Editing a minibinder against a Halomonas DUF1353 protein

The target was a DUF1353 domain-containing protein from Halomonas, or possibly one domain of it: MQVEIPHRLLTTRAPSDAPAPWARHATRWMVASTWVVIADGKRFEIPVGFVFDGSSVPRLLWWLWPPGYAPAWEAACFHDWCYAFGYRRVSKRFADDAFRSIMLRQGARPWIARIFHAAVSRFGRGGW

The starting design was a minibinder of 71 residues: MSRALRRFLRRIEAIVSLFVAGEEDDEEDSEEFEEDLSNYLVQKFSNFLEGREPKSVYRRIIREIFRRVRQ

Predicted starting complex, target first:
């Protein structure tokens, strides 16, 4: 999958009362500036105020790569968006493949991206 | 053996299993994975096993797990 990310993801700590039914953890981030991802020629604008916690990533991977691990953090933001709002526009496979492709573009080692992709493919559950 | 060590080994096994479940598997990727994971574990958990050559210990553990998972 081809991925372009013109600008890095900017976040703040999410307000404690921000509505995020897709999030499962107390530690949450909020998109601070509209974030653009172009995946296979499709433009996605992740809006300011989107709250995510990387809950689409199994806990096992957080043990070794915490959500603040930059390549996985950005991939998790886009992936959480797809699972929460994009499931009518893209397939689960598209979202999971995008996770790997975003990680690779953001400097992740291939074996790490492979592990994350296998994990979200096997255990990820979204609107589908 | 401690509960912490058992939990650590189970987690490593799960990581190796996820790598094996990935679609692109060949010998060169497997050797690179073992080396890179060993280096990563040494960096992240340098004191966990309390050994003088922690990379060789992690590498042996990973290889044993890899063999078992591939069976």
């Amino acid at each position: 999958m081809q991925v372009e990310i013109p600008h890095r993801l900017l976040t703040t700590r999410a307000p404690s009362d921000a509505p995020a039914p897709w999030a499962r953890h107390a530690t949450r981030w909020m998109v601070a500036s509209t974030w653009v991802v172009i995946a296979d020629g499709k433009r996605f604008e992740i809006p300011v105020g989107f709250v995510f916690d990387g809950s689409s990533v199994p806990r096992l991977l957080w043990w070794l790569w915490p959500p603040g691990y930059a390549p996985a953090w950005e991939a998790a933001c886009f992936h959480d968006w797809c699972y929460a709002f994009g499931y009518r526009r893209v397939s689960k496979r598209f979202a999971d493949d995008a996770f790997r492709s975003i990680m690779l573009r953001q400097g992740a080692r291939p074996w790490i991206a492979r592990i994350f992709h296998a994990a979200v493919s096997r255990f990820g559950r979204g609107g589908w | 053996m401690s509960r912490a060590l058992r939990r650590f080994l189970r987690r490593i096994e799960a990581i190796v299993s996820l790598f094996v479940a990935g679609e692109e598997d060949d010998e060169e990727d497997s050797e690179e994975f073992e080396e890179d994971l060993s280096n990563y574990l040494v960096q992240k958990f340098s004191n966990f096993l309390e050994g003088r050559e922690p990379k060789s210990v992690y590498r042996r553990i990973i290889r044993e797990i890899f063999r078992r998972v591939r069976q």

Every structure and outcome described here was computed, and none was confirmed by experiment.

The starting design laid two helices across a largely hydrophobic surface. From binder helix 1, F8, R11, I12, A14 and I15 gathered around the target's L60, W63 and L64, while L18 and F19 met the target helix running through W111, R114, I115, A118 and A119. From binder helix 2, F33, D36, L37 and Y40 surrounded target W111, and F45 rested against target W63 and L64. An acidic loop joined these two binder helices near target R114. Each trial edited the best design so far, called the parent sequence.

1. The predicted affinity conferred by F19L/F33W trailed that of the parent sequence by a wide margin. Binder F19 had touched target W111, R114 and I115, with a hydrogen bond from its backbone to R114. The smaller leucine lost R114 altogether, while tryptophan at binder position 33 stayed against target W111. The shorter reach at 19 may have been costly, but the edits were not tested separately.

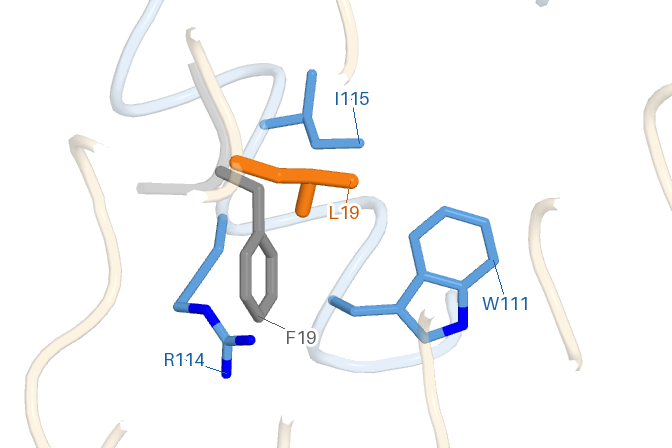
F19L beside target W111, R114 and I115, with the old side chain in gray, the new one in orange and target residues in blue. Only one of the repeated predictions is pictured each time, with dashes for its possible hydrogen bonds; the discussion ignores those that don't recur across predictions.

2. The L18R/F19L variant was set against the parent sequence, and its modelled binding was far inferior. Binder L18 had nestled among target I115, A118 and A119, next to binder F19. The variant could not be placed reliably on the target, so its contacts were unknown. A charged arginine would plausibly suit that nonpolar patch poorly, though F19L could also have contributed.

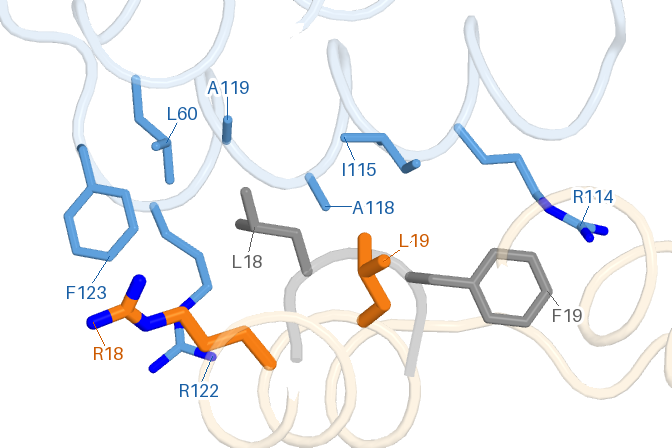
L18R/F19L with target L60, R114, I115, A118, A119, R122 and F123.

3. The binder carrying F19V/Y40T was predicted to underperform the parent sequence badly. Valine at 19 reached only target I115. Binder Y40 had lain against target L64, W65 and W111 and hydrogen-bonded to the L64 backbone, whereas threonine merely grazed L64 and W111. New contacts from binder F33 and K44 apparently could not make up for replacing both rings with short, branched side chains.

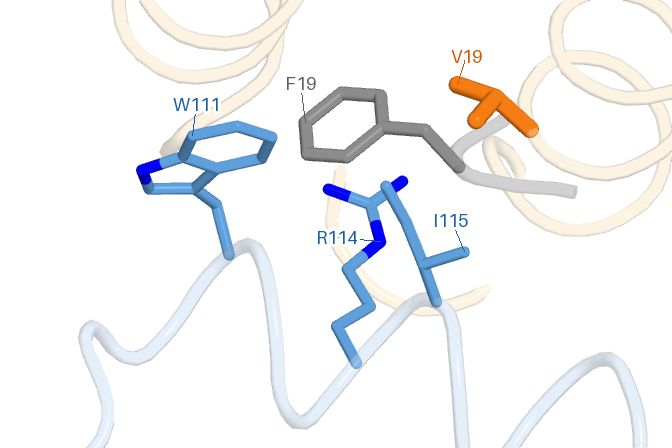
F19V with target W111, R114 and I115.

4. The computed affinity with R11Y/L41F fell below that of the parent sequence. Tyrosine kept the arginine's contacts with target L60 and W63, added L64 and hydrogen-bonded to the L60 backbone. Phenylalanine at 41 settled against target L64, which leucine had only brushed. However, binder I12 lost target W63 and binder A14 lost target L60, so the new rings may have gained their contacts at their neighbours' expense.

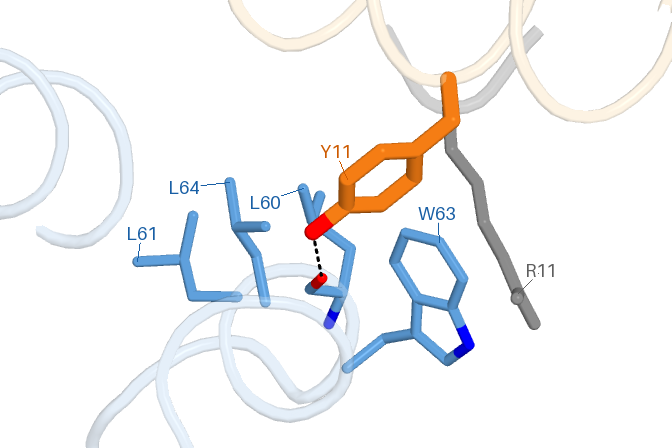
R11Y with target L60, L61, W63 and L64.

5. Compared with the parent sequence, R11V/D25Q had inferior predicted binding. Valine touched target L60 and L64 but not W63, from which binder F8 and I12 also came away. In the loop, glutamine at 25 formed a hydrogen bond to target R114. Uncovering the large ring of target W63 may have outweighed that gain.

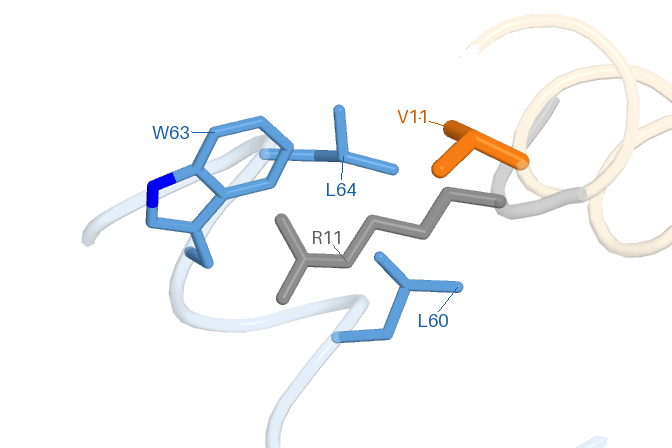
R11V with target L60, W63 and L64.

6. The binder carrying E28Y roughly matched the parent sequence in modelled binding. The loop glutamate had made no lasting contact, and tyrosine reached target W111, while binder A14 slipped off target L60. The added aromatic contact brought no clear benefit, and the starting design remained the parent sequence.

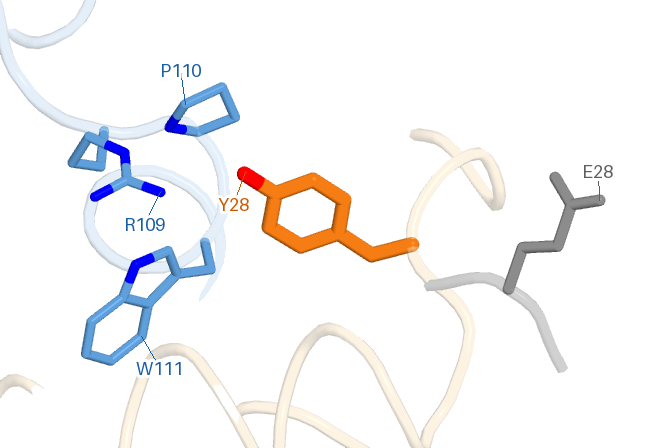
E28Y with target R109, P110 and W111, the old binder laid onto the new pose.

7. The affinity expected from L37I/F45Y trailed that of the parent sequence. Isoleucine at 37 still met target W111. Tyrosine at 45 kept target W63 and L64 and added a hydrogen bond to the W63 backbone. These contacts did not explain the decline, a reminder that an extra hydrogen bond need not improve a design.

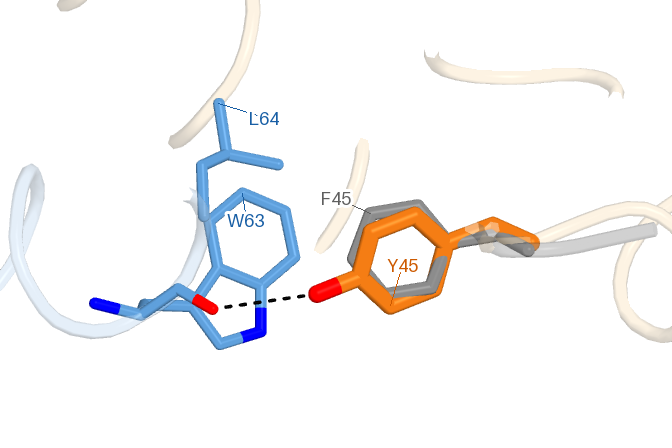
F45Y with target W63 and L64.

8. Set against the parent sequence, F19N/G22N was far inferior in computed binding. Asparagine at 19 hydrogen-bonded to target R114 but gave up the ring's packing against W111, R114 and I115. Asparagine at 22 touched target A118, and binder L18 lost target I115. Every variant lacking F19 had fared much worse, which suggested a need for a large nonpolar side chain there, although each also carried a second edit.

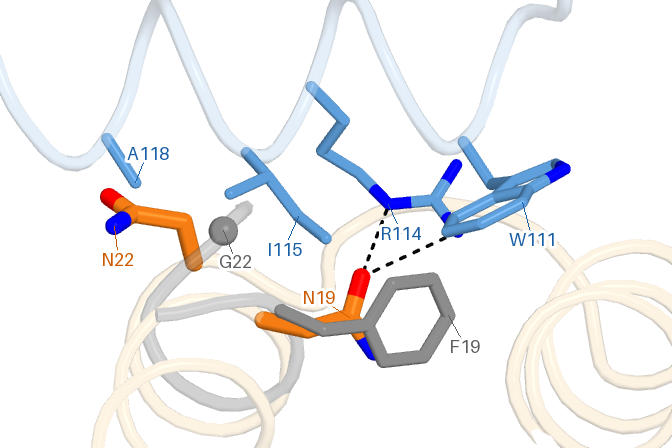
F19N/G22N with target W111, R114, I115 and A118.

9. The binder carrying F45L/R67A outperformed the parent sequence in predicted binding and took its place. Leucine at 45 gave up the phenylalanine's contacts with target W63 and L64, and position 67, in binder helix 3, had no stable contact before or after. Elsewhere, binder D26 gained a salt bridge to target R114, while the F19 backbone lost its hydrogen bond to that residue. The binder may have settled differently, but neither edit could be credited alone.

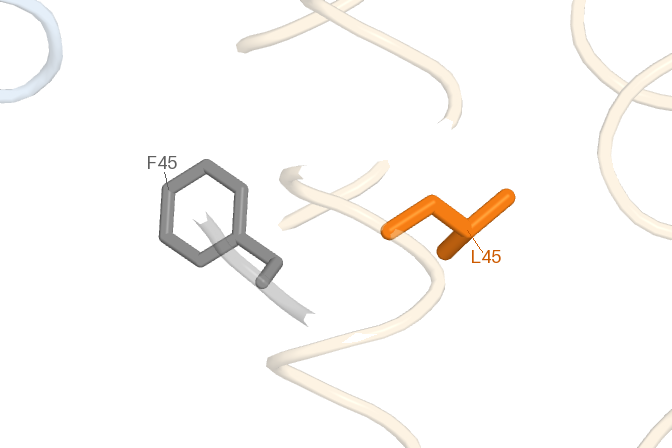
F45L, with the old binder laid onto the new pose and no target residue near enough to draw.

10. The modelled affinity conferred by I15M fell far short of that of the new parent sequence. Isoleucine had touched target L60 and L64, and methionine extended to L61 and W65 as well. Yet binder I12 lost target W63, binder D26 lost its salt bridge, and binder Y40 lost a hydrogen bond to target W65. The longer side chain seemed to disturb a fit that compact isoleucine allowed.

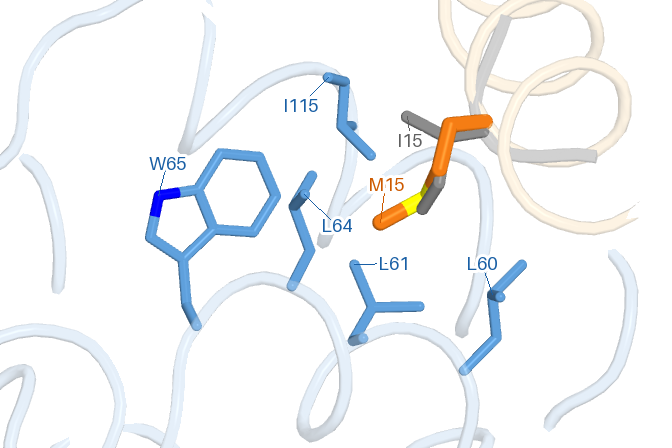
I15M with target L60, L61, L64, W65 and I115.

11. The D36N variant was compared with the parent sequence, and its predicted binding was about the same. Aspartate and its neutral counterpart, asparagine, both rested against target W111, although binder D26 lost its salt bridge to target R114. The charge at 36 seemed to matter little in this setting, and the edit was not kept.

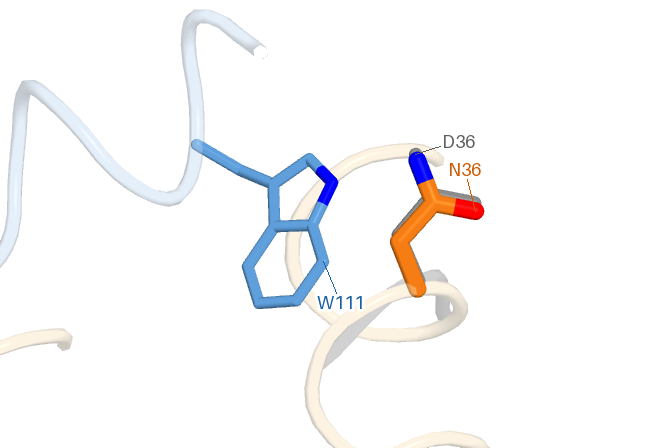
D36N with target W111.

12. The binder carrying R11Y alone underperformed the parent sequence in computed binding. Both side chains lay against target L60 and W63, so the contacts offered no explanation. Arginine's flexible chain and positive charge can suit a tryptophan ring, a possible reason consistent with the earlier tyrosine and valine variants.

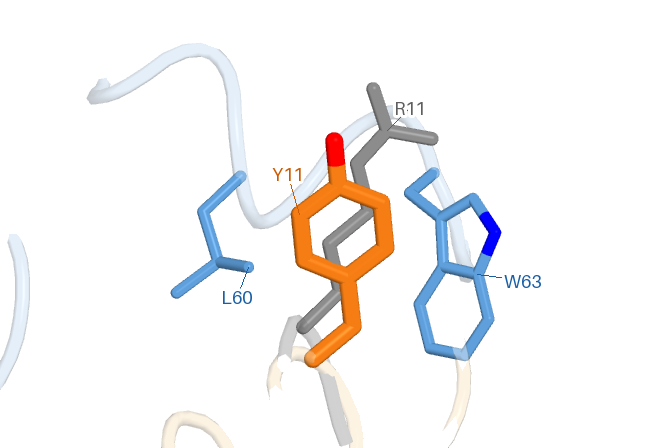
R11Y with target L60 and W63.

13. The predicted affinity conferred by E28Y, now alongside F45L/R67A, exceeded that of the parent sequence, and the edit was carried forward. Glutamate had had no regular partner, whereas the tyrosine's backbone hydrogen-bonded to target R114. Binder Y40 lost its bond to the backbone of target L64. Since the new bond came from the main chain, tyrosine may have helped by reshaping the loop. The same edit had been neutral in trial 6, so its value depended on the surrounding sequence.

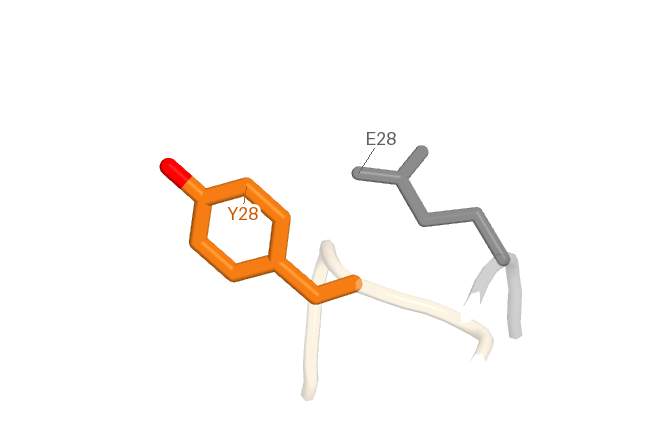
E28Y, with the old binder laid onto the new pose and no target residue near enough to draw.

14. When D36N was set against this updated parent sequence, its modelled binding was inferior. Position 36 again stayed on target W111, and binder Y40 regained its bond to the target L64 backbone. However, binder L18 came away from target I115 and A118, and binder D26 from target R114. The cost appeared to arise away from the edited site.

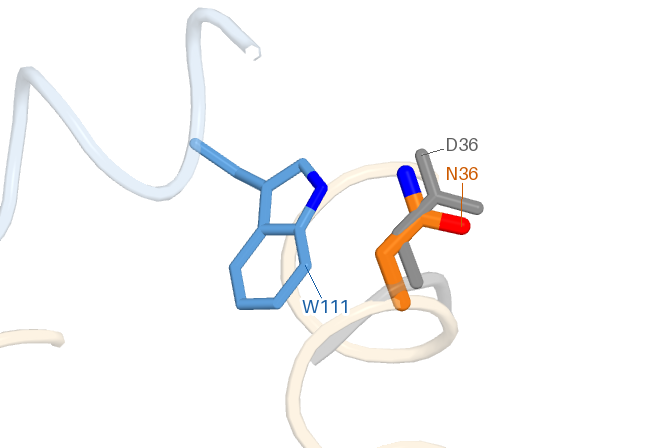
D36N beside target W111.

15. The binder carrying F33L/D36N was predicted to outperform the parent sequence, and both edits were kept. Binder F33 had touched target P110, W111 and R114. Leucine held P110 and W111 but released R114, which gained a hydrogen bond from binder S30 and lost its packing with binder D26. Binder N36 remained against target W111. Because D36N alone had harmed the same parent sequence, the gain pointed to F33L, at least in the company of N36. The smaller side chain perhaps left target R114 room for a polar partner.

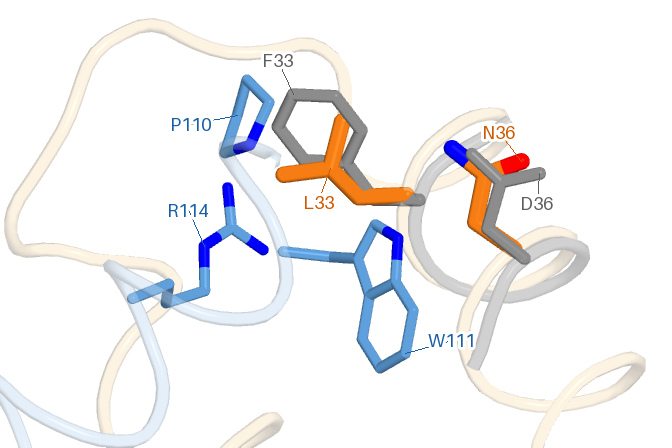
F33L/D36N with target P110, W111 and R114.

16. The computed affinity with E23Y lagged far behind that of the parent sequence. Glutamate, at the end of binder helix 1, had leaned on target R114. Tyrosine instead lay against target I115 and A118 and hydrogen-bonded to the backbone of R114 and I115. Meanwhile, binder D25 lost target R100 and H117, and binder D26 lost its salt bridge to target R114. Accommodating the ring probably loosened the loop's hold.

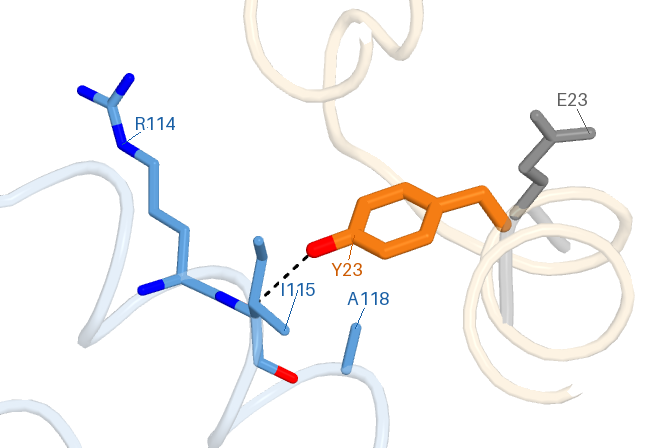
E23Y with target R114, I115 and A118, the old binder laid onto the new pose.

17. The Y28D variant was weighed against the parent sequence, and its expected binding was inferior. By this stage binder Y28 rested on target P110 as well as bonding to target R114 through its backbone. Aspartate only skimmed both. Aromatic rings often stack well on proline, and a short acidic side chain seemed a poor substitute, even near an arginine.

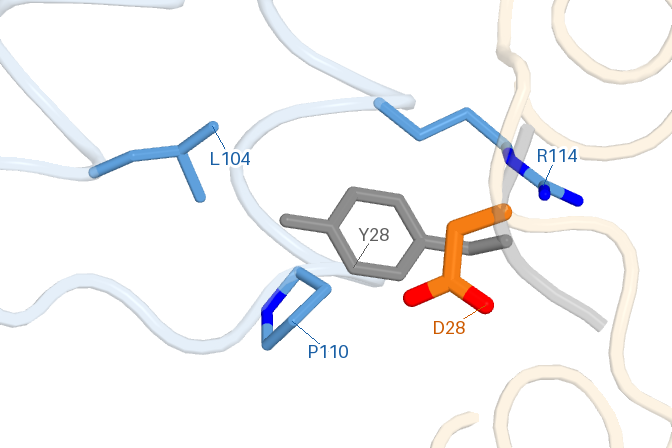
Y28D with target L104, P110 and R114.

18. The binder carrying L37F/Y40F about matched the parent sequence in predicted binding and was not adopted. Phenylalanine at 37 met target W111 and I115, as leucine had. Phenylalanine at 40 kept target L64, W65 and W111 but, lacking a hydroxyl, lost the hydrogen bond to W65. The ring at 40 seemed more important than that bond, unless the edits offset each other.

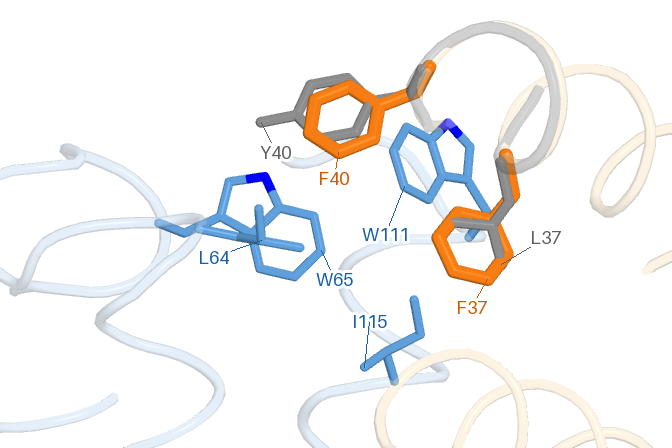
L37F/Y40F with target L64, W65, W111 and I115.

The best design came from trial 15 and carried E28Y/F33L/D36N/F45L/R67A. Its interface was modelled with confidence, and its predicted binding was far better than that of the starting design.

Its sequence was: MSRALRRFLRRIEAIVSLFVAGEEDDEYDSEELEENLSNYLVQKLSNFLEGREPKSVYRRIIREIFARVRQ

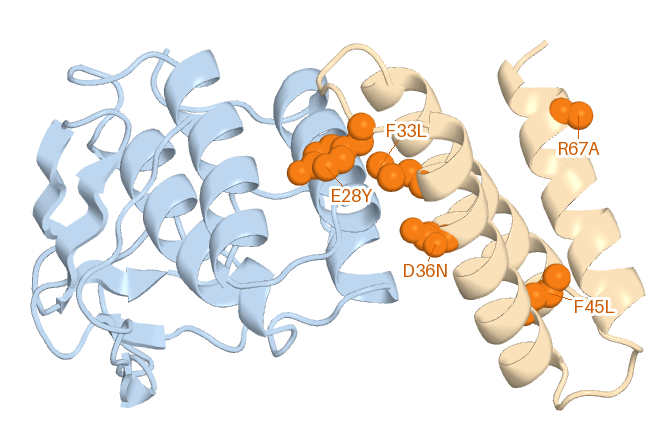
The whole final complex, with the target in pale blue, the binder in pale orange and side chains that differ from the start as orange spheres.

The predictions favored a binder that covered the target's hydrophobic surface with closely fitting side chains. Binder F8, R11, I12 and I15 covered the patch formed by target L60, W63 and L64, with arginine preferred to tyrosine at 11 and isoleucine strongly preferred to methionine at 15. Binder L18 and F19 covered the area around target I115, where paired edits suggested keeping a nonpolar side chain at 18 and an aromatic one at 19. Around target W111, the favored binder had leucine at 33 together with asparagine at 36, a hydrophobic residue at 37 and a ring at 40. It did not need a ring at 45 when F45L came with R67A.

The predictions also favored polar partners around target R114, supplied by binder E23, D26, S30 and the backbone of Y28, with that tyrosine also lying against target P110. Changes to avoid in the binder included tyrosine at 23, aspartate at 28 and, on the evidence of paired edits, arginine at 18 or smaller side chains at 11, 19 and 40. New contacts at an edited site often failed to help when others were lost nearby, and an edit's effect in one parent sequence did not always hold in the next.